Side-chain changes in a nanobody designed against a PqqD family protein

The target was a PqqD family protein from a Clostridiales bacterium.

Target sequence: MKIKNGFILSRVGDDMVAVATGELSGEFSNLIVLNSVGTFLWEKLSAEGGADAESLASAVLEEYEIDEKTARADISVFLDRLSAAGILEN

Starting nanobody, numbered sequentially along the chain: EVQLVESGGGLVQPGGSLRLSCAASGRTDSIVRVGWFRQAPGKGRELVASILWNGDHTYYPDSVEGRFTISRDNAKRMVYLQMNSLRAEDTAVYYCAAKVLVGPGGIKTYWGQGTQVTVSS

Computed backbone of the complex, before any changes:
């Protein structure tokens, strides 16, 4: 799984927003507000080669003090948001 | 909590130019993206340009690329649309729109009231 080309992170005040650019900007409303964990996951998904659910879970558990069940649930919700918004590619 | 006011519309001959202005007020530090839309009678609104508030990324559809230029001046809270080589099919009401962060995790779209552009010989 990886973020489609044409999305970037933009800081707006104290928030991070994922924003469509280029041809994807034809859908003016393609924006997602990210918290710190969401920004962390986004960066992993944007890296060359992308990421899968297992690698995201491992990275979150290494970076944050959170139990495995909660981490996997939060990742699943996040990936579902991105998939529903058409932001992910396989 | 963002207000947008367009100006600069009018009557112009084919091949002419106009510069539209969009003045933003209120919580402008929460603006993410600004766009110009147009709506001809009996048609839906069409995005004709967009720009990030805090960046240089712009977008134009093929119908206006090379003729329209969006720009911003954040110190003056202004967004502009320079329209060159105007054609009859560019006749429309032009609207400024902004995507604005509101509350925790929310995004809202604010619209101006529009300015009429008429291209006629």
């Amino acid at each position: 799984m990886k973020i489609k080309n044409g999305f970037i992170l933009s800081r707006v005040g104290d928030d991070m927003v994922a924003v469509a650019t280029g041809e994807l900007s034809g859908e003016f409303s393609n924006l997602i507000v990210l918290n710190s964990v969401g920004t962390f996951l986004w960066e992993k998904l944007s890296a060359e080669g992308g990421a899968d659910a297992e690698s995201l879970a491992s990275a979150v558990l290494e970076e944050y003090e959170i139990d495995e069940k909660t981490a996997r649930a939060d990742i699943s919700v996040f990936l579902d948001r991105l998939s529903a918004a058409g932001i992910l590619e396989n | 909590e963002v207000q947008l006011v367009e100006s600069g519309g009018g009557l112009v001959q084919p091949g002419g130019s106009l510069r539209l202005s969009c003045a933003a007020s209120g919580r402008t530090d929460s603006i993410v993206r600004v766009g110009w839309f147009r709506q001809a009678p009996g048609k839906g609104r069409e995005l004709v340009a967009s720009i990030l508030w805090n960046g240089d990324h712009t977008y134009y559809p093929d119908s206006v690329e090379g003729r329209f230029t969006i720009s911003r001046d954040n110190a003056k809270r202004m967004v502009y649309l320079q329209m060159n080589s105007l054609r009859a099919e560019d006749t429309a009401v032009y609207y400024c729109a902004a995507k604005v962060l509101v509350g925790p995790g929310g995004i809202k779209t604010y619209w101006g009231q529009g300015t009429q552009v008429t291209v006629s010989s």

All structures and binding effects described here were computed, and none was measured.

The first step, G55->E/L101->I, was predicted to help this binder. In CDR2, G55 had made no lasting contact, whereas E55 lay against target I8 and S10 and hydrogen-bonded to the serine. In CDR3, I101 kept the leucine's contacts with target V12 and D15 but lost target V33. The new attachment to a target strand was a plausible source of the gain, although the changes were not tested separately. Both were carried forward.

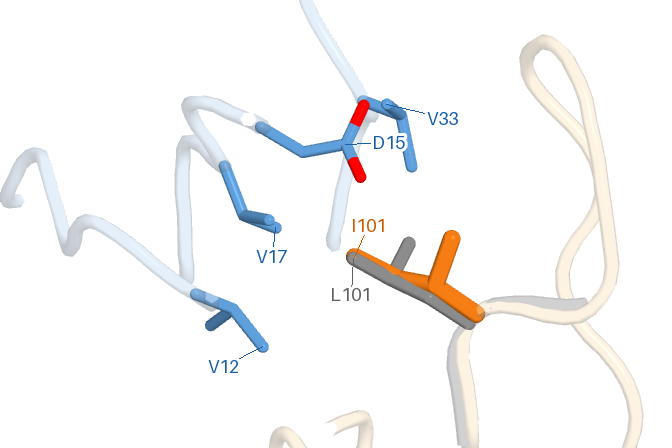
L101->I near target V12, D15, V17 and V33, with the old side chain gray, the new one orange and target residues blue. These views use one predicted model apiece and draw its polar contacts as dashes; a bond that most other predictions lack is treated as absent in the text.

With V32->L/G105->V in the second step, predicted binding fell far below that of the best design so far. V32 in CDR1 had rested on target V12 and V17, while G105 in CDR3 had only grazed target V33. The variant could not be placed reliably on the target, so its contacts offered no explanation. Leucine may have fitted poorly, or CDR3 may have needed glycine's flexibility. Neither change was kept.

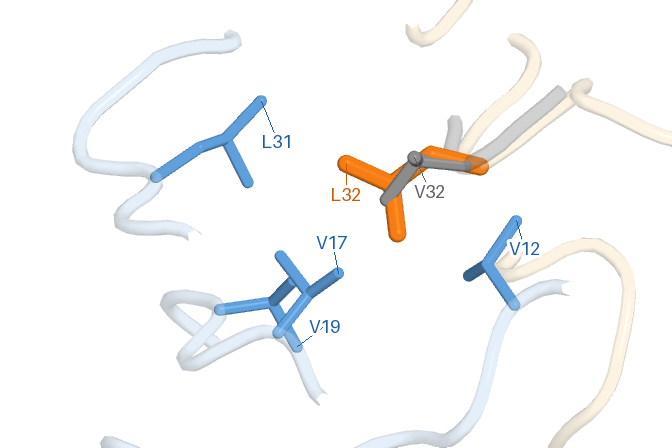
V32->L beside target V12, V17, V19 and L31.

Once D29->S/R33->K was made in the third step, the binder was expected to grip more tightly than the best design so far. Both changes lay in CDR1. Binder position 29 brushed target V12 and G13 before and after. R33 had pressed against target F28 and hydrogen-bonded to the target backbone at A20 and F28. K33 gave up the A20 bond, kept both interactions with F28 and added contact with target L31. Lysine's slimmer chain may have settled better between these hydrophobic residues while its amine still reached the backbone. The pair was carried forward.

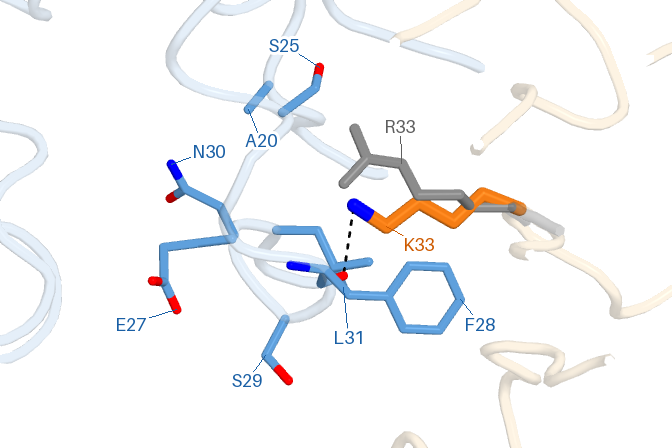
R33->K with target A20, F28, L31 and their neighbours.

In the presence of N54->F/E55->Y, the fourth step, modelled binding appeared greatly diminished. N54 in CDR2 had hydrogen-bonded to the backbone of target R11, and F54 leaned on target V12 instead. Y55 still touched target I8 and S10 but lacked the bond to S10. Binder I101 gained contact with target V17. Trading hydrogen bonds along this strand for aromatic bulk seemed costly, though this step alone could not show which position mattered. The pair was discarded.

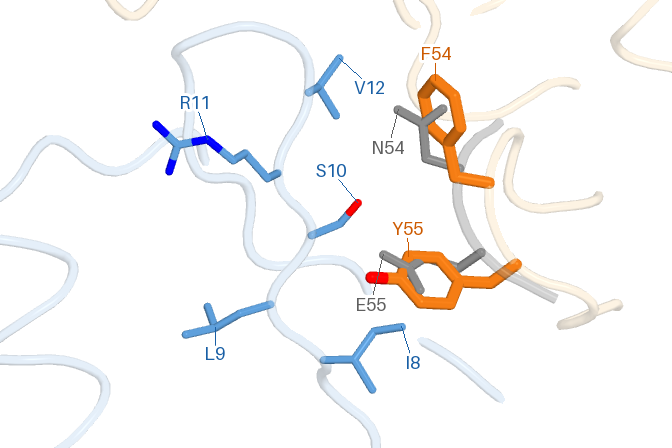
N54->F/E55->Y along the target strand from I8 to V12.

For the fifth step, N54->W/I107->V, the prediction was essentially unchanged binding. Like phenylalanine, W54 exchanged the bond to the target R11 backbone for contact with target V12. In CDR3, the shorter V107 held on to target L31 but no longer reached target V33. Since position 54 tolerated a large ring here, E55->Y became the likelier cause of the previous loss. The best design so far stayed as it was.

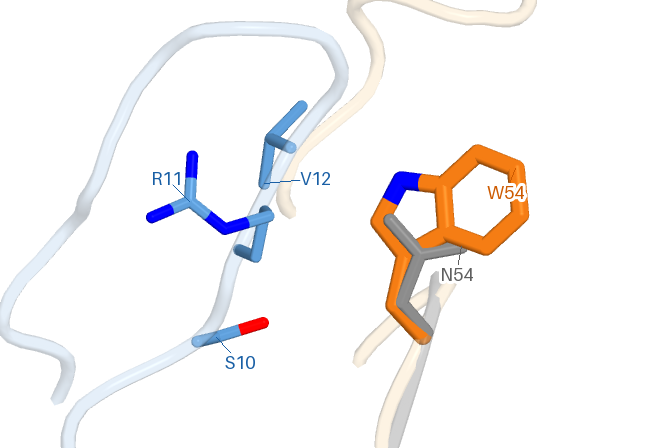
N54->W next to target S10, R11 and V12.

The sixth step, S30->G/V102->L/G106->R, was predicted to hinder binding. Binder position 30 in CDR1 skimmed target V12 in either form, and CDR3 positions 102 and 106 had no persistent contact before or after. Elsewhere, binder V32 shifted from target V17 to L31, and binder I101 picked up target V33. These contacts did not clearly explain the loss, which may have come indirectly through loop shape. None of the changes was retained.

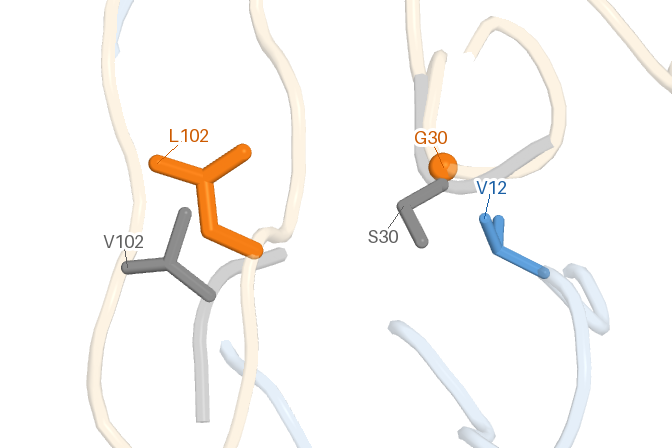
S30->G and V102->L, shown with target V12.

With S29->K/L52->F/Y59->L in the seventh step, predicted binding dropped sharply. Binder S29 had been marginal at the interface, but in CDR2, L52 had sat on target V19 and Y59 on the helical target residues S25 and G26. No dependable bound arrangement emerged for the variant. Crowding at position 52 or loss of the flat ring at position 59 could have contributed, and the set was dropped.

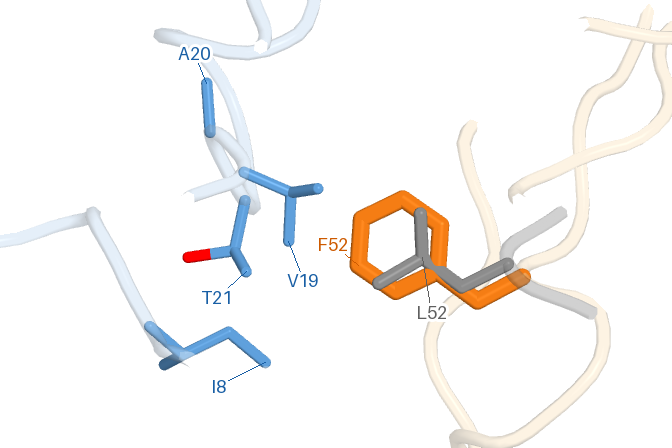
L52->F near target I8, V19, A20 and T21.

Once S30->G/V32->I/I107->V was made in the eighth step, the binder was expected to hold the target more tightly than the best design so far. Binder G30, like the serine, only grazed target V12. Where V32 had touched target V12 and V17, I32 touched V17 and L31. V107 again kept target L31 and released V33. The other two changes had already appeared in variants that brought no gain, which pointed toward I32 without isolating it. Isoleucine adds hydrophobic surface while keeping valine's branch at the beta carbon, which leucine lacks. All three changes were carried forward.

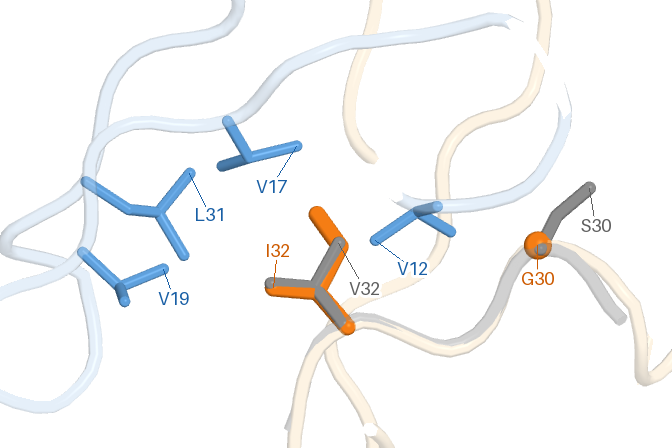
V32->I and S30->G with target V12, V17, V19 and L31.

In the presence of V34->P/G35->K/A97->G, the ninth step, computed binding appeared much weaker. A97 in CDR3 had packed against target F28, and V34 and G35 in CDR1 had lightly touched the same residue. The variant had no trustworthy placement. Proline and glycine can both destabilize a beta strand, and lysine would bring bulk and charge close to the target's ring, so either the fold or the space for F28 may have suffered. The changes were rejected.

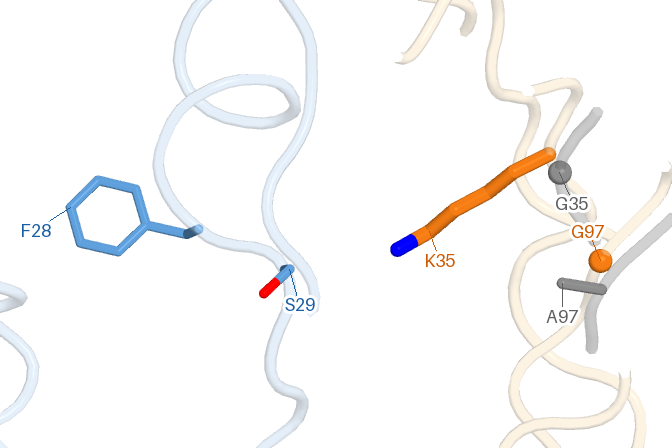
G35->K and A97->G beside target F28 and S29.

For the tenth step, I32->F/I101->V, the prediction was a large reduction in binding. F32 touched target V12, V17 and V19 but left L31, while V101 preserved the contacts with target V12 and D15. Binder K33 lost its hydrogen bond to the target F28 backbone, and binder K99 lost its bond to target S29. The bulky ring may have pushed the binder out of register with that target loop. Neither change was kept.

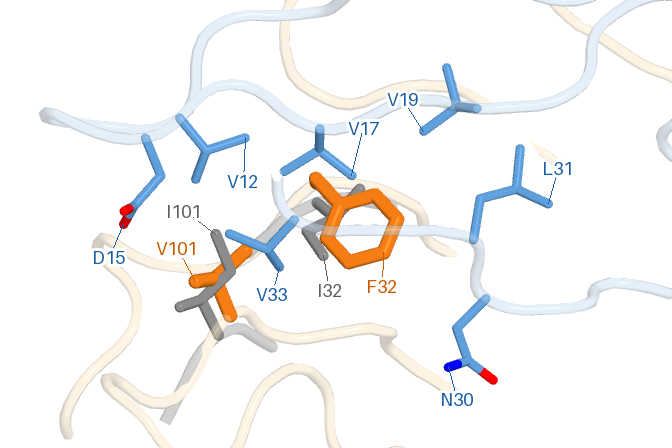
I32->F/I101->V among target V12, D15, V17, V19 and L31.

The eleventh step, Y59->L/K99->L, was predicted to hinder binding severely. L59 only brushed target G22 and S25, where tyrosine had rested on S25 and G26. In CDR3, L99 retained contact with target F28, S29 and L31, but its side chain could not hydrogen-bond to S29. Binder T109 gained target F28, yet binder L47 lost target G26, binder S50 lost target F28, and E55 lost its bond to target S10. The disturbance thus seemed to spread well beyond the changed positions, and the pair was discarded.

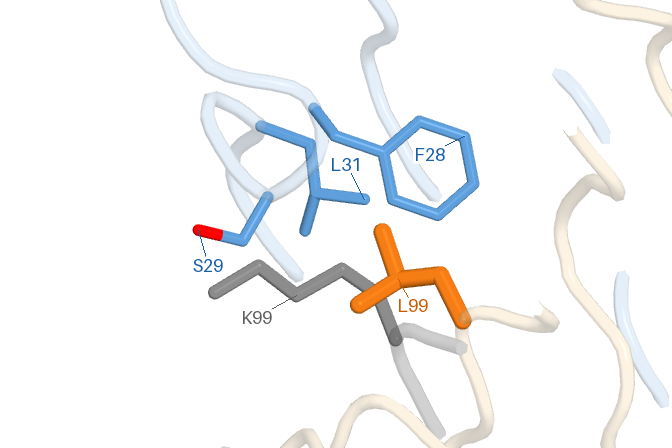
K99->L against target F28, S29 and L31.

With K33->E/K99->I in the twelfth step, predicted binding went down steeply. Both lysines had laid their chains against target F28 and L31 while hydrogen-bonding to the target loop, K33 at the F28 backbone and K99 at S29. The variant could not be positioned with confidence. Neither a charged glutamate nor an isoleucine side chain can donate a hydrogen bond, which offered a possible reason. Both lysines stayed.

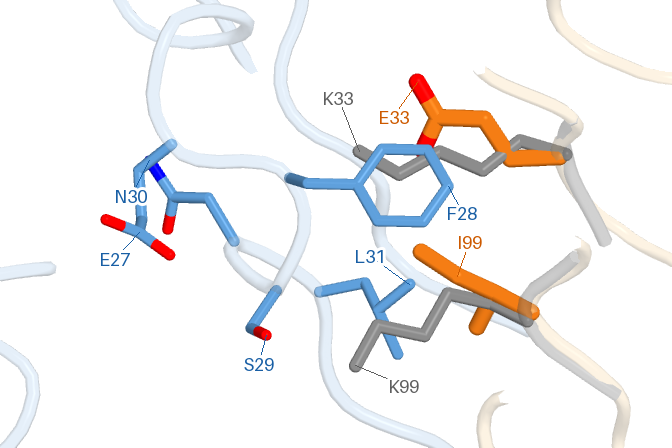
K33->E/K99->I laid onto the earlier design's pose, near target F28, S29 and L31.

Once E55->H/I101->V was made in the thirteenth step, the binder was expected to grip about as tightly as the best design so far. H55 reproduced glutamate's contacts with target I8 and S10, including the hydrogen bond, and V101 still met target V12 and D15. Binder I32 added target V12, and binder L47 added target F28. Position 55 therefore seemed to need a bond to S10 more than a negative charge. The tolerance of V101 also implicated F32 in the tenth step. The pair was not adopted.

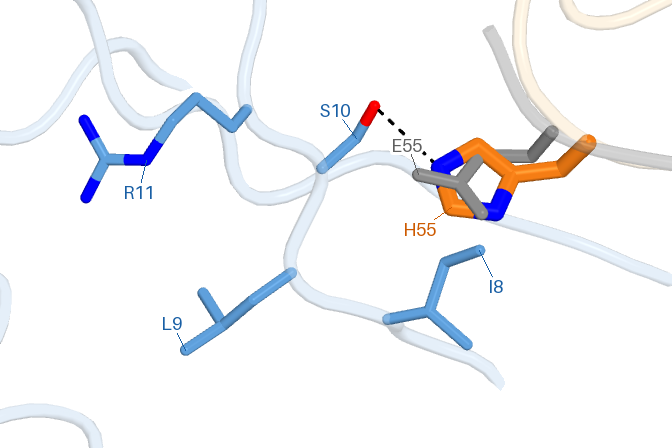
E55->H alongside target I8, L9, S10 and R11.

In the presence of I32->V/K33->R/E55->G, the fourteenth step, modelled binding appeared strongly diminished. Each change restored a starting residue. V32 touched target V12, V17 and L31, and binder L47 gained target F28. However, R33 bonded to the target backbone at A20 instead of F28 and lost L31, while G55 let go of target I8 and S10. The result supported I32, K33 and E55 as a group without ranking them, and all three remained.

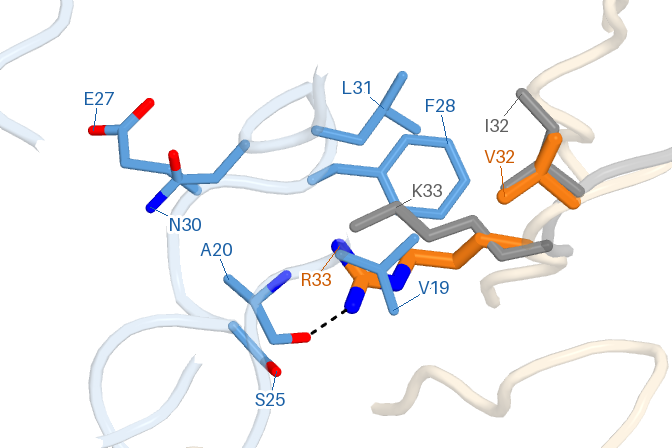
K33->R and I32->V near target V19, A20, F28 and L31.

For the fifteenth step, K33->I/G35->D/H57->L, the prediction was reduced binding. I33 still touched target F28 and L31 but lacked the backbone bond, and D35 made no stable contact where glycine had grazed F28. In CDR2, L57 met target I8 and F28 in place of histidine's partner, T21. Binder L47 moved from target G26 to E27, which Y59 also reached. Binder L52 moved from target V19 to F28, and framework F37 lost F28. The new packing apparently did not repay what was lost, and the set was dropped.

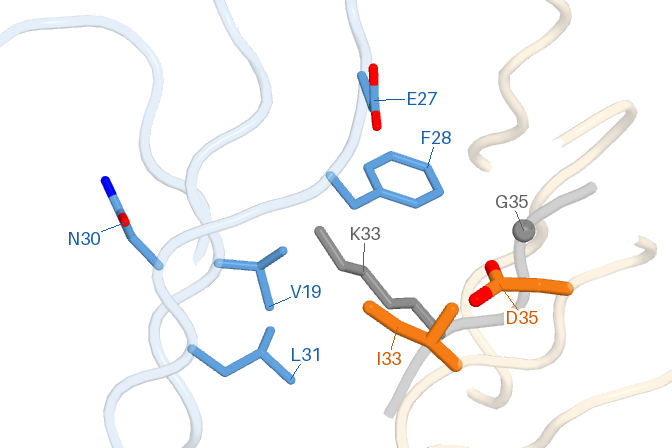
K33->I and G35->D with target V19, E27, F28 and L31.

The sixteenth step, H57->Y/K99->L, was predicted to hinder binding. Y57 kept target T21 and added a hydrogen bond to the target G22 backbone, while binder L52 gained target I8. L99 again preserved lysine's packing without its bond to target S29, and binder V107 lost target L31. Every variant lacking K99 had fared worse, suggesting that its polar tip mattered, although it was never changed alone. Neither change was kept.

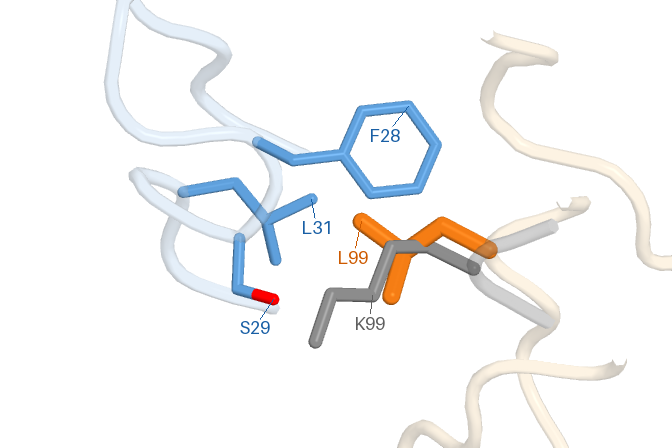
K99->L beside target F28, S29 and L31.

The best design overall came from the eighth step and carried D29->S/S30->G/V32->I/R33->K/G55->E/L101->I/I107->V. It was predicted to bind far better than the starting nanobody, with moderate confidence in the modelled interface.

Final sequence: EVQLVESGGGLVQPGGSLRLSCAASGRTSGIIKVGWFRQAPGKGRELVASILWNEDHTYYPDSVEGRFTISRDNAKRMVYLQMNSLRAEDTAVYYCAAKVIVGPGGVKTYWGQGTQVTVSS

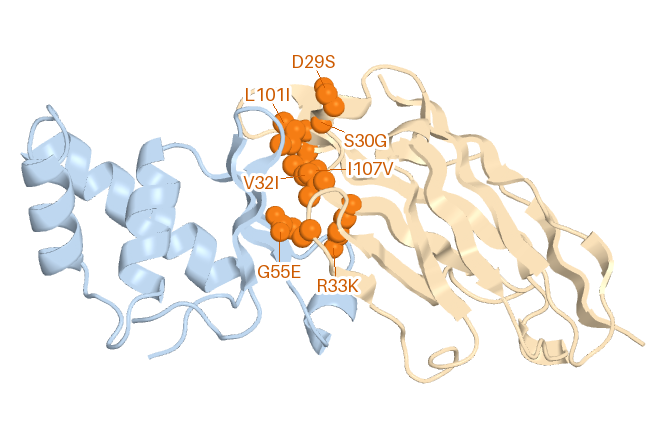
The whole final complex, with the target pale blue, the binder pale orange and side chains that differ from the start as orange spheres.

Taken together, the predictions favored a binder that surrounded target F28 and hydrogen-bonded to its loop. Binder F37, S50 and A97 lined that site, while K33 and K99 each supplied a long chain against target F28 and L31 and an amine for bonding. On the neighbouring strands, medium-sized aliphatic residues suited the target: a beta-branched residue at binder position 32 against target V17 and L31, leucine at 52 against V19, and isoleucine or valine at 101 and 107. Position 55 did best with a side chain that bonded to target S10, whether glutamate or histidine, and Y59 covered the target helix at S25 and G26. Position 54 could accept tryptophan.

The predictions disfavored variants that replaced either lysine, put leucine or phenylalanine at position 32, gave up the bond from position 55, exchanged Y59 for leucine or placed a charged residue at position 35. Because every step combined changes, each of these preferences remained an inference from the pattern of results.